The target, a bacterial glycosyltransferase family 2 protein, poses a mixed chemical problem. Its site combines hydrophobic side chains and strand backbone with polar and charged groups, and a binder has to make up for the water it strips from the polar parts. Here the binder is a nanobody. All structures and outcomes below are computed predictions, and none is measured in an experiment.

Target sequence: MNSQTVSVIIPCYNAERFLAEAIESALGQSIAATEIIVVDDGSTDQTRAIVARYPQVKYIYQSRQGVSAARNYGLQVSCGEYIVFFRPR

Starting nanobody: DVQLVESGGGLVQPGGSLRLSCAASGDISSFLETGWYRQAPGKQRELVATITRDGTANYADSVKGRFTISRDNAKNTVYLQMNSLRPEDTAVYYCNAEVPLDERRSQLYWGQGTLVTVSS

This is the structural model for those sequences.
Amino acid sequence: MNSQTVSVIIPCYNAERFLAEAIESALGQSIAATEIIVVDDGSTDQTRAIVARYPQVKYIYQSRQGVSAARNYGLQVSCGEYIVFFRPR
Amino acid sequence: DVQLVESGGGLVQPGGSLRLSCAASGDISSFLETGWYRQAPGKQRELVATITRDGTANYADSVKGRFTISRDNAKNTVYLQMNSLRPEDTAVYYCNAEVPLDERRSQLYWGQGTLVTVSS
């Protein structure tokens, strides 16, 4: 469906080893209406610095509350008709 | 794909109770998380309750102690028991489900909603 919009939400915590690959996998989708939202659930590693490499990716932060809370926060700020959650390894 | 159908809404007096049901066309034991959201007129849809596949429940502060989420895997149904209802609980209630696509991705599905009105 070329007219559908998809929000890809990547909840993460201390994901410095895997987050770049996850973002690049999501960016490899060619649909211009897709947004990518990284929800940082209180990381203390290089997670934020990794997201900063990708200026088109939305970054939002919360103190550590767990993956369900991070998914909900991403959902609240999303604009897409369809929601896909993507997990870094 | 997955269809979710809410039922059990209606008109109830303050202090009353309702039980909402969300029937799924898929096997709910495989869903990563299911939940209830609500939307009052003119407001954003807000989280009410979630339950993970392993049975961990989480609640919005405004409903803690009054609402209970549960599921019955045999019936493919998620429930929201709502007690001590207040006029502020008036909203359309939606269930959702996070359904795996593969080992790393999941998709969120929504029901169509059921109206709850709390009024004297």

Numbering runs sequentially along each chain, not by an antibody scheme. At the start, the binder's CDR3 loop pairs its backbone with target I83, F85 and R87, while framework residues meet target N72 and L75. Every edit is made to the best binder so far, called the parent sequence.

Could E98N with R104V cost the binder some of its grip? Yes, the predicted grip loosens greatly. In the parent, binder E98 forms a salt bridge with target R71, and binder R104 forms one with target E21. Neutral replacements can make neither, and the design has no reliable placement, though neither edit can be blamed alone.

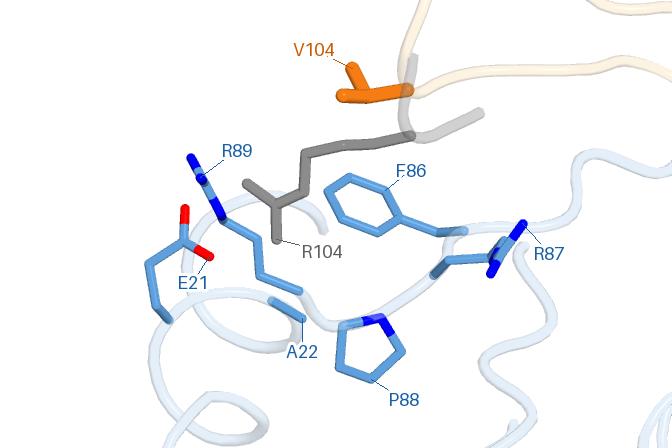
R104V is overlaid on the parent's pose, with the old side chain gray, the new one orange and target residues, including E21, F86 and R87, blue. Dashes in these pictures mark polar contacts in a single prediction; the text follows the consensus of the predictions, so the two can differ.

Is the R104Q variant a weaker or stronger partner? Much weaker, by prediction. Besides its salt bridge, binder R104 lies against target F86 and R89. Glutamine is shorter and uncharged, and no dependable pose emerges, suggesting that this parent relies on the arginine's contacts.

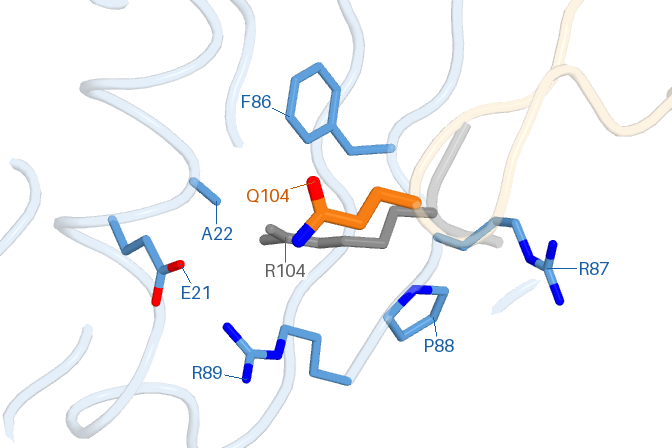
R104Q is shown near target E21, F86, R87 and R89.

How does R105F compare with the parent sequence? It is predicted to outperform it. Binder R105 touches only target F86, whereas phenylalanine also reaches target V8, S25, A26, I31 and V84. An aromatic ring probably suits this largely nonpolar patch better than a charge. Elsewhere, binder L32 and D102 gain contacts with target R87, while some with target S68, R71 and N72 lapse. R105F is carried forward.

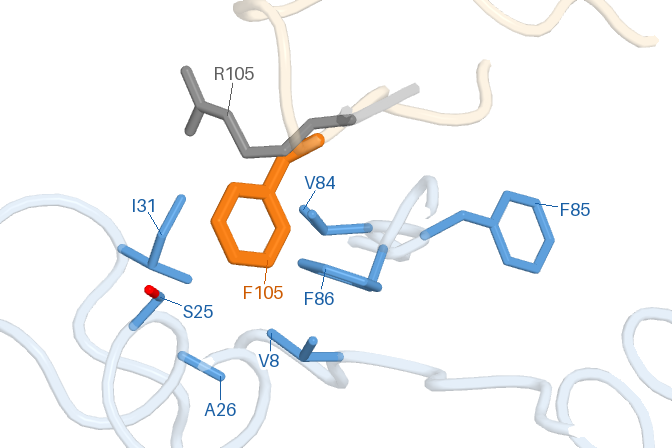
R105F is shown among target V8, S25, A26, I31, V84 and F86.

How would R104N with F105N change engagement with the target? It sharply weakens predicted engagement, leaving no trustworthy pose. Small, polar asparagines are unlikely to replace either binder R104's salt bridge to target E21 or binder F105's nonpolar contacts, but their separate costs are unknown.

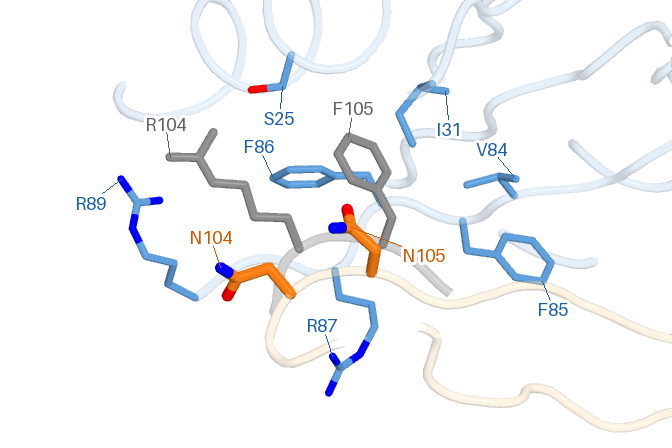
R104N and F105N are overlaid on the parent's pose near target S25, I31, V84 and F86.

Could L108W loosen the binder's hold? Yes, the modelled hold is far weaker. Binder L108 nestles against target L75, I83 and F85 and pairs its backbone with that of I83. The variant cannot be placed with confidence, perhaps because tryptophan is too bulky to fit beside the paired strands.

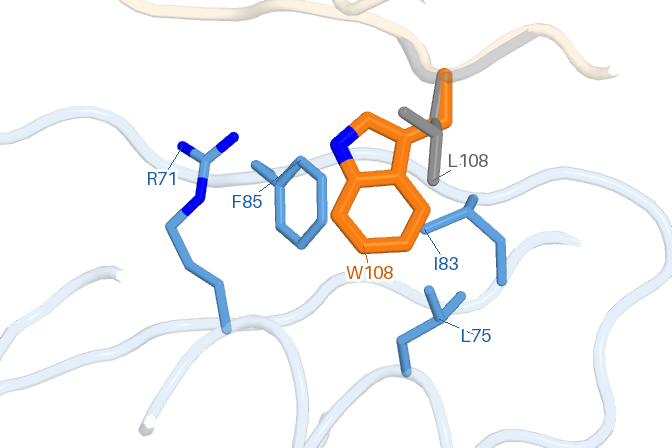
L108W is overlaid on the parent's pose beside target R71, L75, I83 and F85.

Does F105G make a weaker or stronger partner? Weaker, the prediction indicates. Glycine removes the ring from the patch around target V84 and F86. The binder adopts a different pose, in which its G105 only grazes target Y61, Q62 and Y73, so the ring probably helps anchor the parent's arrangement.

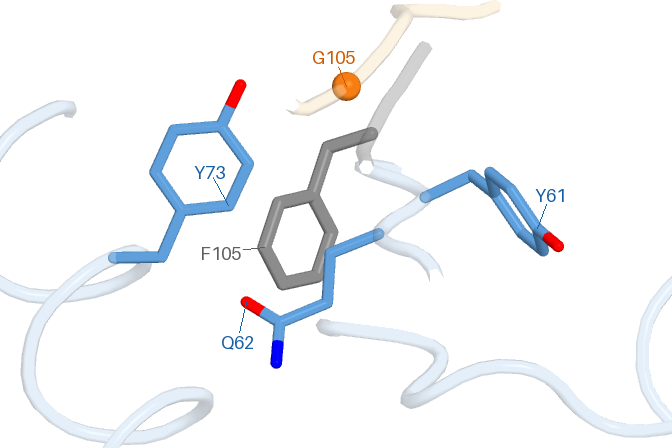
F105G is shown with the parent overlaid on the new pose, near target Y61, Q62 and Y73.

How does D102V with S106T measure up to the parent sequence? It roughly matches it in predicted binding. Binder position 102 trades a backbone hydrogen bond to target R87 for contact with target I31. Binder T106 keeps the backbone pairing with target F85 and touches target R87, which also gains a salt bridge from binder E98. Gains and losses may cancel, and neither edit is kept.

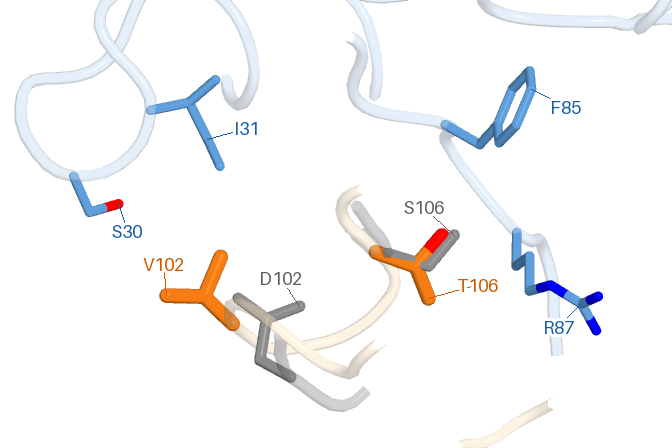
D102V and S106T are shown with target S30, I31, F85 and R87.

What would E98Q do to engagement? It strengthens computed engagement. Binder residue 98 gives up its salt bridge with target R71, but as glutamine it rests against both that arginine and target F85. Binder E33 regains its hydrogen bond to target S68, and binder Y37 and L47 settle against target N72. A neutral amide may be easier to bury here than a carboxylate. E98Q joins the parent sequence.

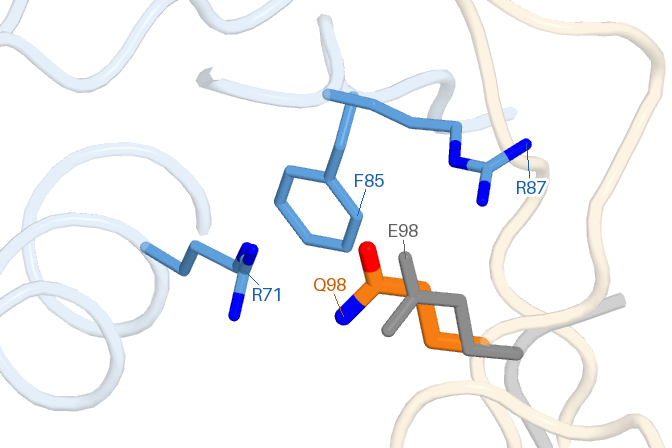
E98Q is shown with target R71, F85 and R87.

Could L101F with D102V cost the binder some grip? Yes, a large loss is predicted. Binder residue 101 still touches target V84, and both new side chains reach target I31. However, binder residue 102 loses its backbone hydrogen bond to target R87, and binder R104 its hydrogen bond to target S25. Crowding in the loop is plausible, but neither edit is isolated.

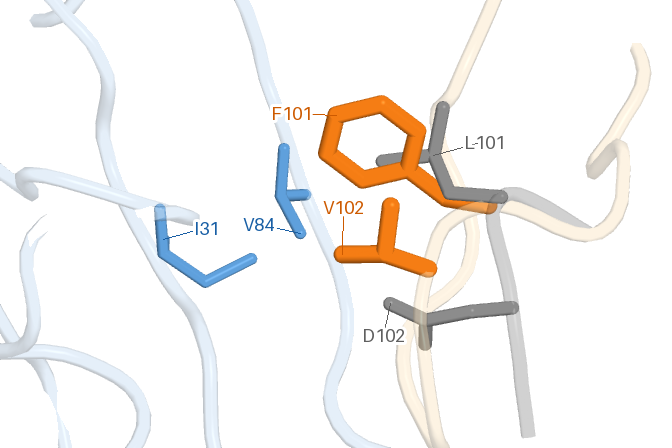
L101F and D102V are shown beside target I31 and V84.

Is the P100Q design a weaker or stronger partner? It is expected to be far weaker, and its pose is uncertain. Binder P100 only brushes target R87, so contacts do not explain the result. Proline restricts the backbone and may hold CDR3 in shape.

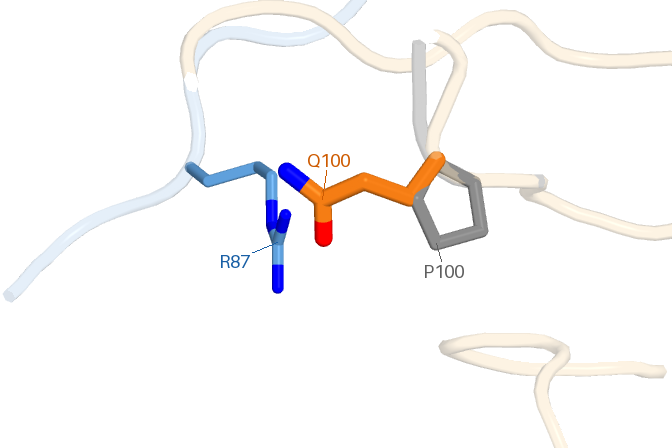
P100Q is overlaid on the parent's pose near target R87.

How does S106I fare against the parent sequence? It falls far short in predicted binding. Isoleucine keeps serine's backbone pairing with target F85 and contact with target R87, and also leans on F85. Yet binder Q98 loses contact with target R71, and binder D102 its hydrogen bond to target R87. The larger side chain may displace its neighbours.

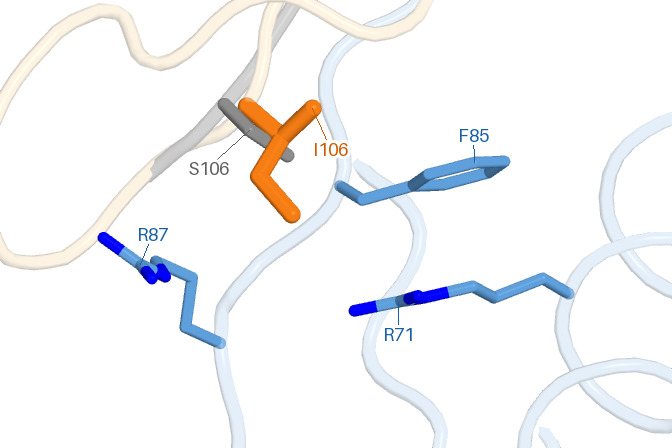
S106I is shown with target R71, F85 and R87.

How would L32F alter engagement? It greatly weakens modelled engagement. Binder L32, in CDR1, lies against target R87, and with phenylalanine there no convincing pose is found. The larger, rigid ring may fit poorly beside that arginine.

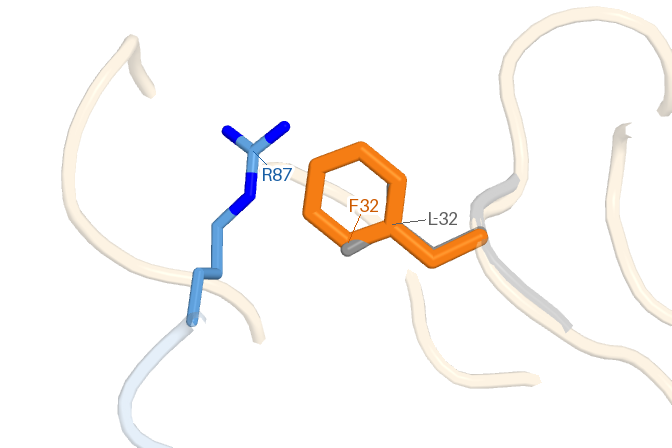
L32F is overlaid on the parent's pose beside target R87.

Could E33I with R104K weaken the binder's hold? Yes, the predicted hold drops steeply, with no settled pose. Isoleucine cannot reproduce the hydrogen bond from binder E33 in CDR1 to target S68. Lysine keeps the charge of binder R104 but may not engage target E21 and S25 in the same way. Either edit, or both, could be responsible.

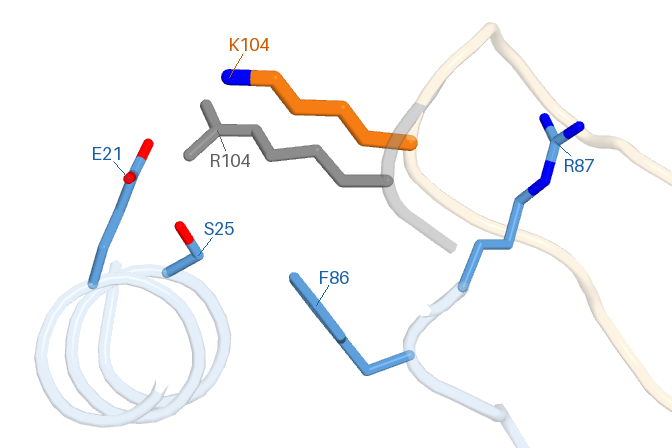
R104K is overlaid on the parent's pose near target E21, S25, F86 and R87.

Does L101V give a weaker or stronger partner? Much weaker, according to the prediction. Binder L101 touches target V84, and the variant has no reliable placement. Valine is also hydrophobic, but it is shorter and branches nearer the backbone, so reach and shape may matter here.

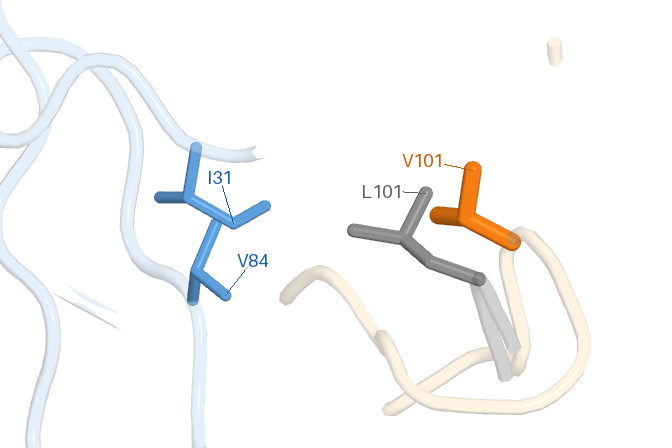
L101V is overlaid on the parent's pose near target I31 and V84.

Where does D102Y stand relative to the parent sequence? It is predicted to do far worse. Tyrosine meets target S30 and I31 in place of the backbone hydrogen bond to target R87. An earlier D102V design lost that bond at no overall cost, so tyrosine's bulk may be shifting the binder. Consistent with this, binder E33 releases target S68, and binder Y37 and L47 lose packing against target N72.

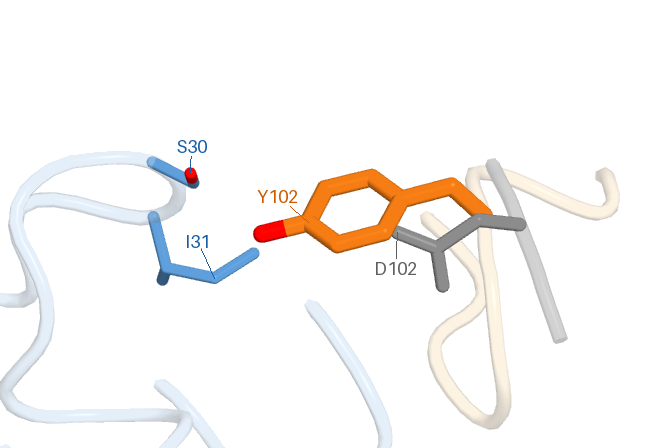
D102Y is shown beside target S30 and I31.

How would L32E with R104Q change engagement? It greatly strengthens predicted engagement. Where leucine simply touched target R87, binder E32 forms a salt bridge with it and also contacts target P88. Binder Q104 gives up target E21 and F86 but keeps the hydrogen bond to target S25 and the backbone pairing with target R87. In CDR2, binder T50 and N58 gain hydrogen bonds to target S68. The new charge pair is a plausible cause, although this design does not separate the edits. Both are carried forward.

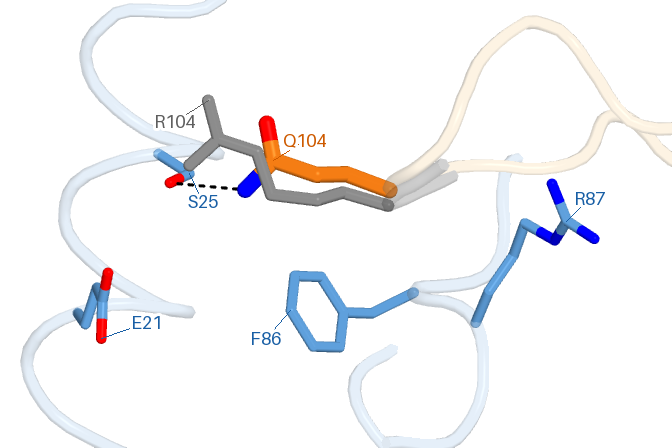
R104Q is shown with target E21, S25, F86 and R87.

Could the reversal Q104R cost the binder some grip? No, the predicted grip stays about the same, and the parent keeps glutamine. Arginine restores the salt bridge to target E21 and the contact with target F86 without clear benefit. This points to L32E as the source of the preceding gain, and suggests that the arginine becomes dispensable once other contacts support the interface.

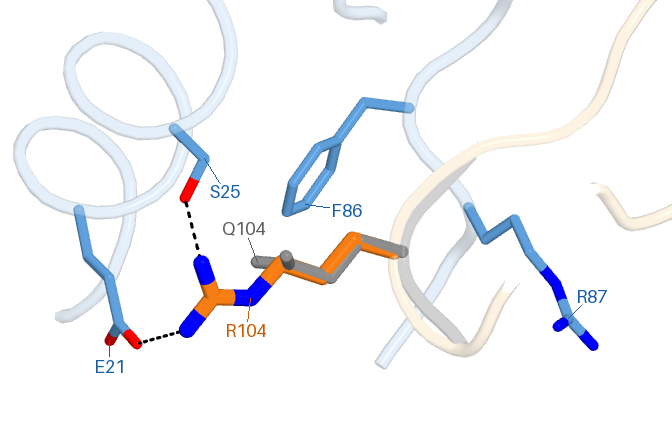
Q104R is shown with target E21, S25, F86 and R87.

The best design overall carries L32E, E98Q, R104Q and R105F, and is predicted to bind far better than the start: DVQLVESGGGLVQPGGSLRLSCAASGDISSFEETGWYRQAPGKQRELVATITRDGTANYADSVKGRFTISRDNAKNTVYLQMNSLRPEDTAVYYCNAQVPLDEQFSQLYWGQGTLVTVSS

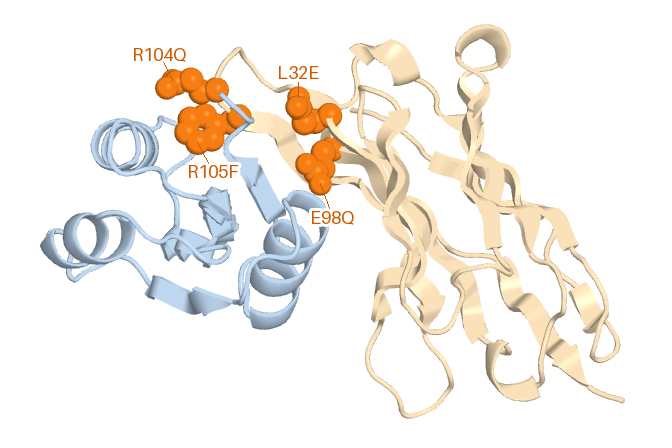
The final complex is shown with the target pale blue, the binder pale orange and the side chains that differ from the start as orange spheres.

The predictions favor a binder whose CDR3 backbone pairs with target I83, F85 and R87, with phenylalanine at binder position 105 filling the patch around target V84 and F86. They also favor glutamate at binder position 32 facing target R87, and neutral glutamine at 98 against target R71 and F85. Binder position 104 accepts glutamine or arginine in the final setting, although glutamine fares badly in the starting one. Around this core, polar binder residues E33, T50 and N58 bond to target S68, while binder Y37, L47 and W110 cover target N72 and L75.

The predictions further favor keeping the binder's P100, L101, L108 and a small side chain at 106. They disfavor removing the ring at 105 or adding bulky nonpolar groups at 32, 102, 106 or 108, even where those groups make new contacts.